Fitting a nanobody to a RelE/ParE family toxin

How can a binder cover a surface that mixes greasy side chains with charged ones? Hydrophobic groups gain from burial, while charges and exposed backbone need new partners when they lose their water. This site on a type II toxin-antitoxin RelE/ParE family toxin from Longimicrobium sp. poses both problems.

Target sequence: MDDSVKVLTSPWYMLELRALPRDHQDQIQRKLIAFAAKGWSAAMADQTVKHLQDGIYELRVLAHGPAFRLLFFVVPGRRPRLIVVTTCAAKSLTLKRRLLDAEIRRAKGRRTAWMENDKKDEEGTDER

Starting nanobody: EVQLVESGGGLVQAGGSLRLSCVASGIFFYLYRLAWYRQPPGNERDWVATITDERTRYADSVKGRFTVSRDNAKNTLYLQMNSLEPEDTATYYCWDRWWKIWGQGTLVTVSS

Predicted complex (target, then binder):
């Protein structure tokens, strides 16, 4: 029950996803759906998802050949757990810390933008 | 692509009831923040109601008469309209704040 995961995708994620070949798009989407069905505790335990930095998490996707990572954050205080997928990036075969740091920074910026919009909506600023 | 499609509009007599539906399609795993707006003939689009996980909110003119609800299994938002009045005549639109998209609208006509 409380292990359920609700997934909200983002326009940023969509643009990045649509830039990939269709086969990869389908594999990434299937993995995201499988994560939501599996639930939080199981996904963390088997390392399907893992914490990267400062509340940014990674869902790893192995396509036939390349690997991808989806970056997401957890919206505080929501039940069941709500995640927002901010980023879809190809995973380098050569580990480059600078590339990963850039991806995390981008995800944090997108989180900030989402939180600001969500705060305005809760205060009723969109009634016009 | 993400789309919203309204349905359920029609002709109804004053005092009557209608239920509108808004179905979301596309890669949309969860309906997070949706709103109903309406546009009376020859007038601007007015806010009617908003639903999120945590609350619903209503315009004063419809409070107590209209109820929003949702069915996540069907990716559908509902607007139950009771005690309809002629001034409720309008095209009703579903709006998703996050994706910034509108539906095509569904016409409600309330006759006296």
């Amino acid at each position: 029950m409380d292990d359920s995961v609700k997934v909200l995708t983002s326009p940023w994620y969509m643009l990045e996803l649509r830039a990939l070949p269709r086969d990869h798009q389908d594999q990434i989407q299937r993995k995201l759906i499988a994560f939501a069905a599996k639930g939080w505790s199981a996904a963390m335990a088997d390392q399907t998802v893992k914490h990267l930095q400062d509340g940014i998490y990674e869902l790893r996707v192995l396509a036939h050949g390349p690997a991808f990572r989806l970056l997401f954050f957890v919206v505080p205080g929501r039940r069941p757990r709500l995640i927002v997928v901010t980023t879809c990036a190809a995973k380098s075969l050569t580990l480059k810390r600078r590339l990963l740091d850039a991806e995390i920074r981008r995800a944090k910026g997108r989180r900030t933008a989402w939180m600001e919009n969500d705060k305005k909506d809760e205060e009723g600023t969109d009634e016009r | 692509e993400v789309q919203l499609v309204e349905s359920g509009g029609g002709l109804v007599q004053a005092g009557g009831s209608l239920r509108l539906s808004c179905v979301a399609s596309g890669i949309f795993f969860y309906l997070y923040r949706l709103a109903w707006y309406r546009q009376p003939p020859g007038n601007e689009r007015d806010w009617v109601a908003t639903i999120t996980d945590e609350r619903t909110r209503y315009a004063d003119s419809v409070k107590g008469r209209f109820t929003v609800s949702r069915d996540n299994a069907k990716n559908t938002l509902y607007l139950q309209m009771n005690s309809l009045e002629p001034e409720d005549t309008a095209t009703y639109y579903c709006w998703d704040r996050w994706w910034k998209i509108w539906g095509q609208g569904t016409l409600v006509t309330v006759s006296s």

Every structure here is modelled, and every change in binding reflects a computed rating of the interface, not a measurement. Each design is compared with the reference, the best design so far, which is initially the starting nanobody. Numbering runs sequentially along each chain, with no antibody scheme. Mutated residues belong to the binder, and the partners they touch belong to the target.

Q: What does Phe29His+Tyr32Val+Glu54Asp do? In CDR1, Phe29 grazes Val7 and Thr9, while Tyr32 lies against Leu8, Leu82 and Trp114 and hydrogen-bonds to Arg78 and Asp118. Glu54 in CDR2 pairs with Arg78 but sits near the like-charged Glu122.

A: Predicted affinity falls, and the complex cannot be placed reliably. Valine has neither tyrosine's reach nor its hydroxyl, a plausible cause, though the mutations cannot be separated.

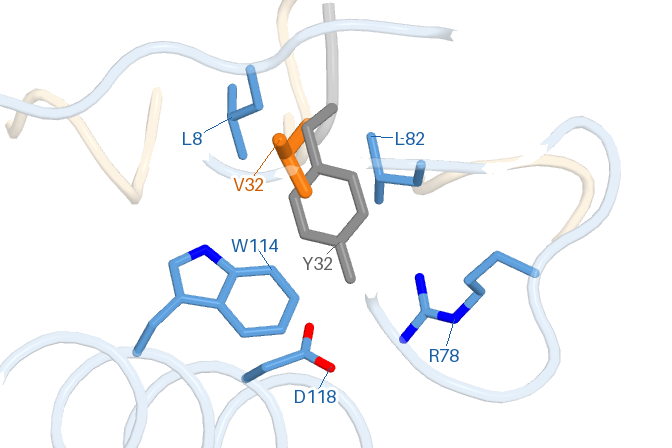
Tyr32Val, laid onto the earlier pose near Leu8, Arg78 and Asp118, with the old side chain gray, the new one orange and target residues blue. In every panel, a dashed line is a polar contact in that particular model; only those that persist from model to model count as bonds in the text.

Q: How does Phe29Trp+Tyr32Val+Trp98Ile fare? Besides the same CDR1 positions, it changes CDR3's Trp98, which rests on Leu8, Ser10, Pro11, Trp12 and Trp114 and hydrogen-bonds to the Thr9 backbone.

A: This is a poorer predicted binder, again with an uncertain pose. Isoleucine probably cannot replace the broad indole ring or its hydrogen bond, but Tyr32 is missing too.

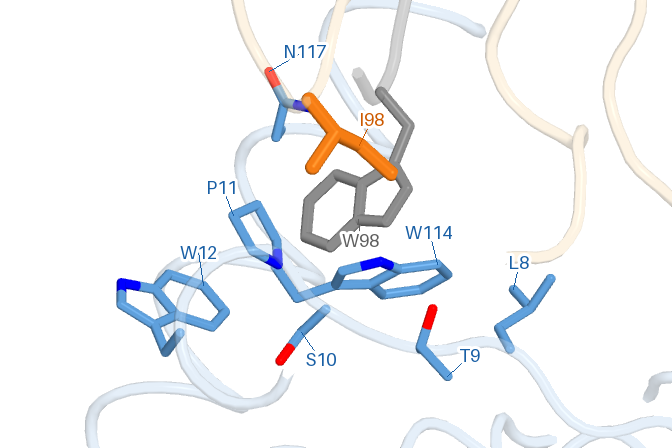
Trp98Ile beside target Thr9, Pro11, Trp12 and Trp114.

Q: What about Phe29Thr+Lys100Asp? Phe29 only brushes Val7 and Thr9, and Lys100 in CDR3 has no lasting partner.

A: Predicted affinity rises sharply, and this design becomes the reference. Thr29 hydrogen-bonds to both the side chain and backbone of Thr9, and the binder's Phe28 gains contact with Val7 and Ala36. A small hydroxyl-bearing residue seems to suit this polar spot better than a ring. Asp100 makes no steady contact, although its reversed charge could contribute.

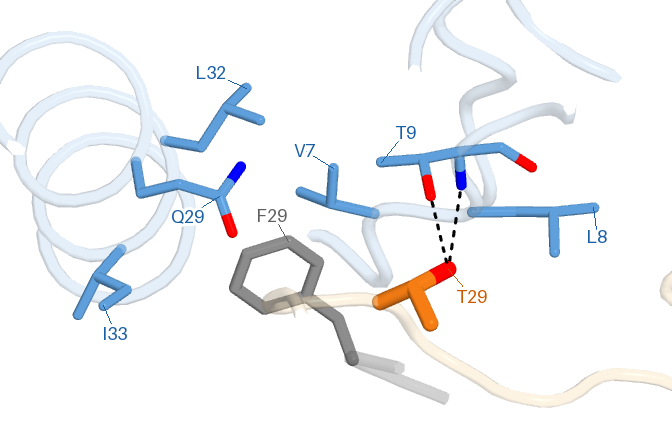
Phe29Thr near target Val7, Leu8 and Thr9.

Q: What follows from Thr52Lys+Trp99Phe? Thr52 in CDR2 has no regular contact, while Trp99 in CDR3 covers Thr9, Ser10, Pro11 and Met14.

A: The pair is predicted to be helpful, and both mutations enter the reference. Lys52 forms a salt bridge with Asp118 and hydrogen-bonds to its backbone, while Phe99 keeps Ser10, Pro11 and Met14. A positive charge reaching this acidic helix is the likelier benefit.

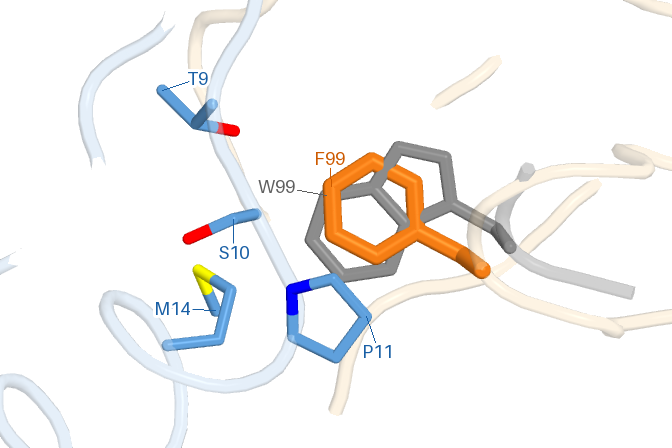
Trp99Phe beside target Thr9, Ser10, Pro11 and Met14.

Q: What happens with Tyr32Phe+Arg57Gly+Arg97Tyr? Tyr32 now touches Leu8, Leu82 and Trp114 and hydrogen-bonds to Asp118. Arg57 in CDR2 skims Asp121 and Glu127, and Arg97 in CDR3 skims Asn117, Lys120 and Glu122.

A: Predicted affinity falls steeply, with no dependable pose. Phenylalanine lacks the hydroxyl that meets Asp118, and removing the arginines may also weaken attraction to the acidic surface.

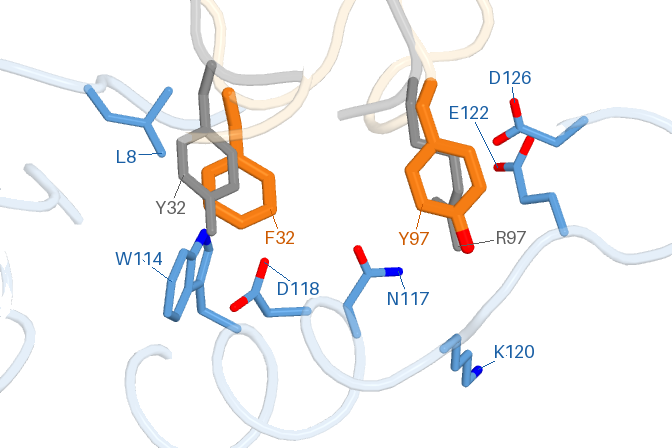
Tyr32Phe and Arg97Tyr, laid onto the earlier pose near target Trp114, Asp118 and Glu122.

Q: How does Phe28Leu+Arg57Gln compare? Phe28 in CDR1 nestles against Val7, Leu32, Ile33 and Ala36, and its backbone hydrogen-bonds to Gln29. Arg57 makes only glancing contacts.

A: It is a poorer predicted binder. Leu28 retains only Ile33, and Gln57 finds no steady partner. Thinner coverage of the hydrophobic patch, the lost charge, or both may be responsible.

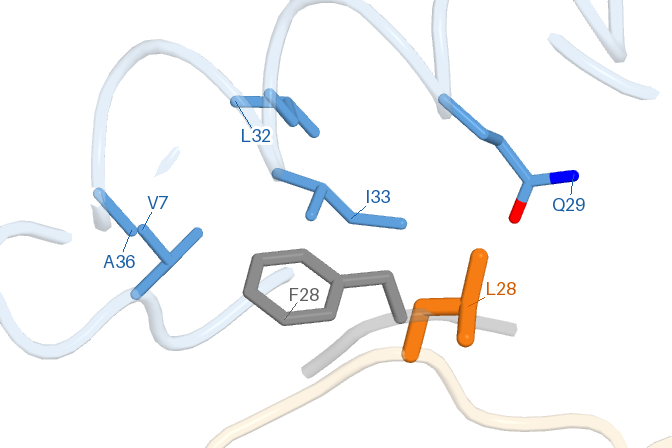
Phe28Leu near target Val7, Leu32, Ile33 and Ala36.

Q: What does Asp53Gln+Trp95Ile do? Asp53 in CDR2 forms salt bridges with Lys6 and Arg78, while Trp95 in CDR3 hardly reaches Glu122.

A: The pair is predicted to be very harmful, and the binder's position becomes uncertain. Neutral glutamine cannot balance those positive charges, and Trp95 may also support the binder's own loop.

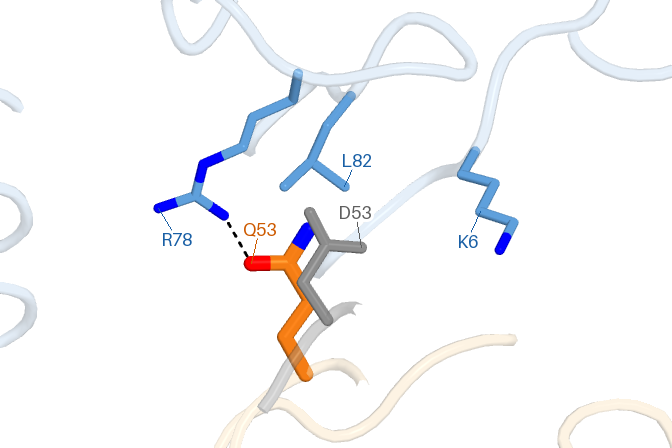
Asp53Gln near target Lys6, Arg78 and Leu82.

Q: What about Phe28Ile+Arg33Lys? Phe28 covers the patch around Ile33, and the binder's Arg33, in CDR1, hydrogen-bonds to the Lys120 backbone.

A: Predicted affinity stays about level, and the reference is kept. Ile28 touches Gln29 and Ile33, Lys33 hydrogen-bonds to Asn117, and the binder's Lys52 gains a salt bridge with Asp121. These polar contacts may offset the reduced hydrophobic coverage.

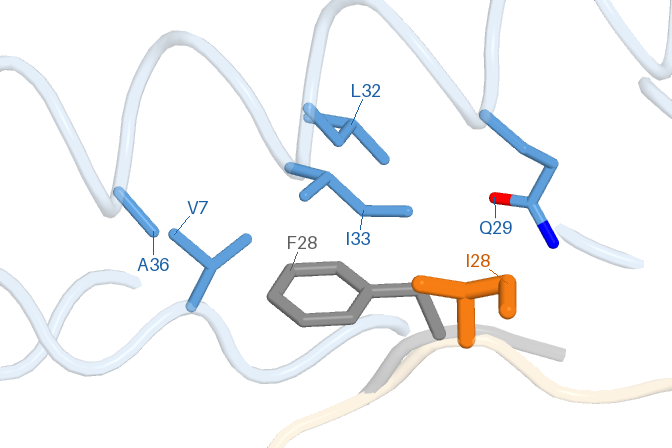
Phe28Ile near target Gln29, Leu32 and Ile33.

Q: How does Tyr32Asn+Arg57Asn+Arg97Glu fare? Tyr32 spans Leu8, Leu82, Trp114 and Asp118, and both arginines lightly touch the target's acidic end.

A: The result is a much poorer predicted binder with no trustworthy placement. Asparagine offers little hydrophobic surface, and Glu97 could be repelled by the nearby carboxylates.

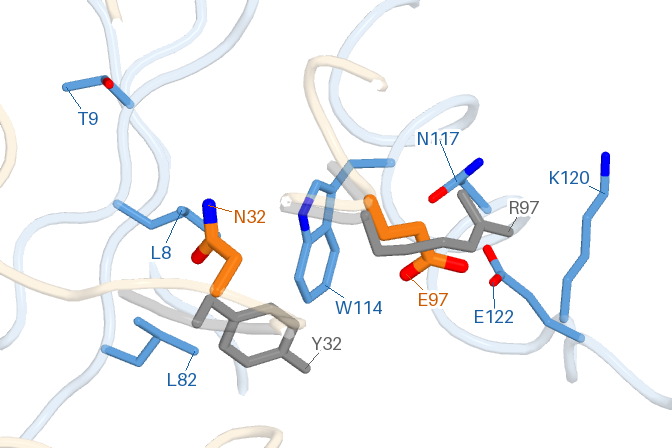
Tyr32Asn and Arg97Glu, laid onto the earlier pose near target Leu8, Trp114 and Glu122.

Q: What follows from Phe28Asn+Ala35Leu? Phe28 lies on Val7, Leu32, Ile33 and Ala36, while Ala35 in CDR1 just reaches Asp126.

A: Predicted affinity falls. Asn28 keeps only Ile33, Leu35 leans on Asp126, and the binder's Arg33 trades the Lys120 backbone for Asp121. An amide on a greasy patch and a leucine against a carboxylate both look like mismatches.

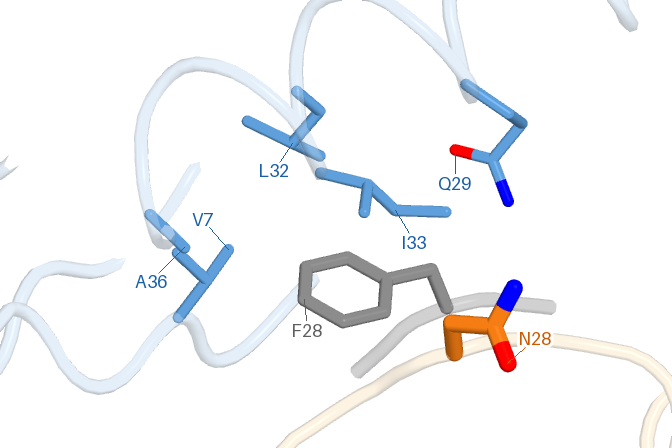
Phe28Asn near target Val7, Leu32, Ile33 and Ala36.

Q: What happens with Tyr32Asn+Asp53Pro? Tyr32 touches Leu8, Leu82, Trp114 and Asp118, and Asp53 bridges Lys6 and Arg78.

A: Together they are predicted to be severely harmful, leaving the pose unresolved. Both well-connected side chains are gone, and proline may additionally distort CDR2.

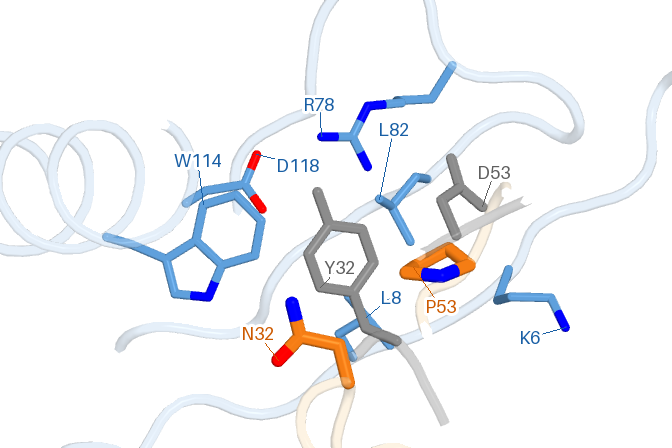
Tyr32Asn and Asp53Pro near target Lys6, Arg78, Leu82 and Asp118.

Q: How does Gly26Ser+Tyr30Ser+Arg97His compare? In CDR1, Gly26 grazes Met14, and Tyr30 rests on Lys6 and Leu82 while pairing backbone to backbone with Val7. Arg97 touches the target only faintly.

A: Predicted affinity falls a long way. Ser26 has no steady contact, Ser30 merely brushes Leu8, and His97 brushes Asn117. The binder's Thr29 also loses its hydrogen bonds to Thr9, suggesting that CDR1 slips without the tyrosine ring or the flexible glycine.

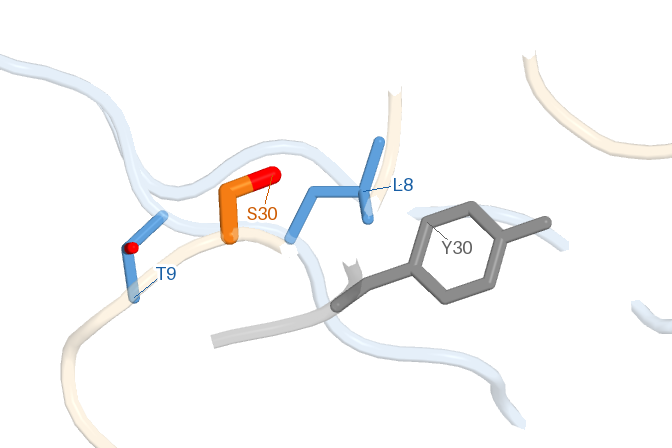
Tyr30Ser near target Leu8 and Thr9, with the old binder laid onto the new pose.

Q: What does Tyr32Trp+Arg57Asn do? Tyr32 combines hydrophobic contact with a hydrogen bond to Asp118, while Arg57 skims Asp121 and Glu127.

A: This is a far poorer predicted binder. Trp32 touches Leu8, Arg78 and Leu82 but misses Trp114 and Asp118, and Asn57 has no steady partner. The binder's Asp53 also loses its salt bridge with Arg78, so the larger ring may disturb its neighbours.

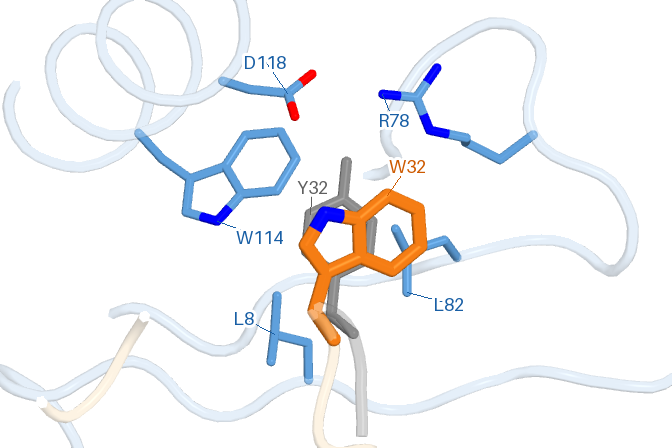
Tyr32Trp among target Leu8, Arg78, Leu82, Trp114 and Asp118.

Q: What about Phe28Trp+Lys52Arg+Glu54Asp? Phe28 covers Val7, Leu32, Ile33 and Ala36, Lys52 pairs with Asp118, and Glu54 now pairs with Lys6.

A: Predicted affinity rises, and all three mutations join the reference. Trp28 keeps the same partners, Arg52 holds Asp118 despite approaching the like-charged Arg78, and Asp54 lets go of Lys6. The contacts alone do not explain the gain, though the larger ring may bury more of the patch.

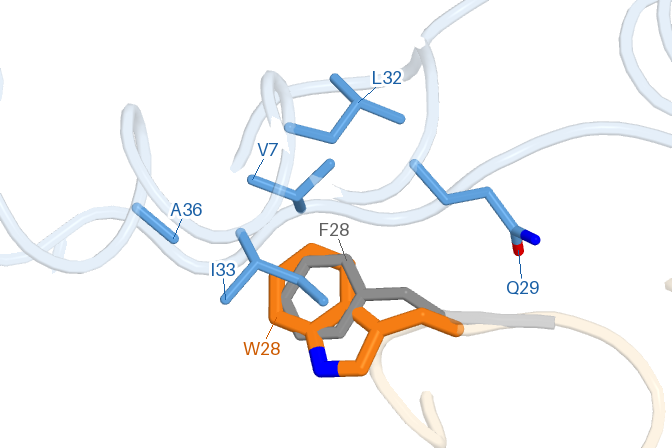
Phe28Trp near target Val7, Gln29, Leu32, Ile33 and Ala36.

Q: How does Tyr30His+Arg33Lys fare? Tyr30 lies on Lys6 and Leu82 and pairs with the Val7 backbone. Arg33 now holds Asp118 through a salt bridge and a hydrogen bond to its backbone.

A: The combination is predicted to be strongly harmful. His30 keeps Lys6 and the backbone pairing but loses Leu82, Lys33 shifts to Asp121, and the binder's Trp98 leaves Leu8. Arg33Lys appeared in a neutral design earlier, which casts suspicion on His30, although Arg33's role has since changed.

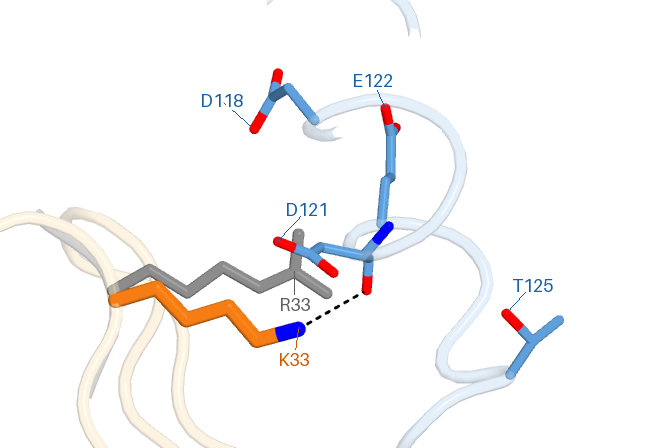
Arg33Lys near target Asp118, Asp121 and Glu122.

Q: What follows from Tyr32His+Asp54Gly? Tyr32 touches Leu8, Leu82 and Trp114 and hydrogen-bonds to Arg78 and Asp118, while Asp54 has no lasting partner.

A: Predicted affinity falls heavily, and no reliable pose emerges. Histidine is probably too short and polar to fill tyrosine's role, though glycine could also loosen CDR2.

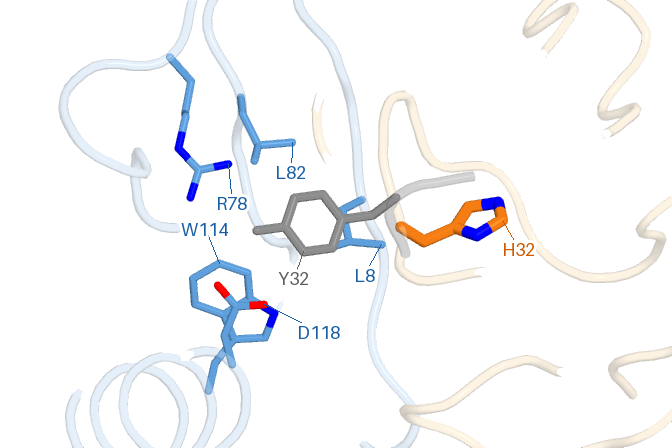
Tyr32His, laid onto the earlier pose near target Leu8, Arg78, Trp114 and Asp118.

The best design is therefore the reference made with Phe28Trp+Lys52Arg+Glu54Asp. Relative to the start, it carries Phe28Trp+Phe29Thr+Thr52Arg+Glu54Asp+Trp99Phe+Lys100Asp. It is a far better predicted binder, with a confidently modelled interface.

Final nanobody: EVQLVESGGGLVQAGGSLRLSCVASGIWTYLYRLAWYRQPPGNERDWVATIRDDRTRYADSVKGRFTVSRDNAKNTLYLQMNSLEPEDTATYYCWDRWFDIWGQGTLVTVSS

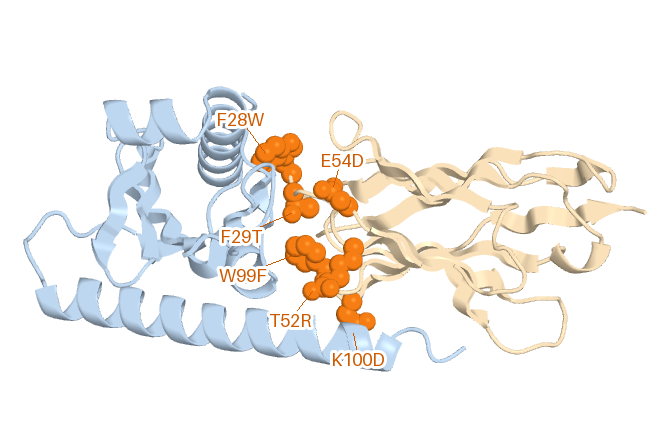
The whole final complex, with the target pale blue, the binder pale orange and side chains that differ from the start as orange spheres.

What does this target want? Since mutations always came in groups, each position's role is an inference. The predictions favor a CDR1 that follows the target's Lys6 to Thr9 stretch: a large aromatic at binder position 28 over the target's Val7, Leu32, Ile33 and Ala36, threonine at 29 to hydrogen-bond with Thr9, and tyrosine at 30 against Lys6 and Leu82. The most consistent preference is for the binder's Tyr32, whose ring meets Leu8, Leu82 and Trp114 while its hydroxyl reaches Arg78 and Asp118. Every design replacing it is a poorer predicted binder.

Around that core, the predictions favor the binder's Trp98 and an aromatic at 99 over the target's Ser10 and Pro11, positive side chains at 33 and 52 facing Asp118, and an aspartate at 53 facing Lys6 and Arg78. They disfavor small or polar replacements for the rings at 30 and 32, an amide at 28, and loss of the charge at 53. Removing the binder's Arg57 or Arg97 also calls for caution, since each loss appears only in poorer designs, always alongside other mutations.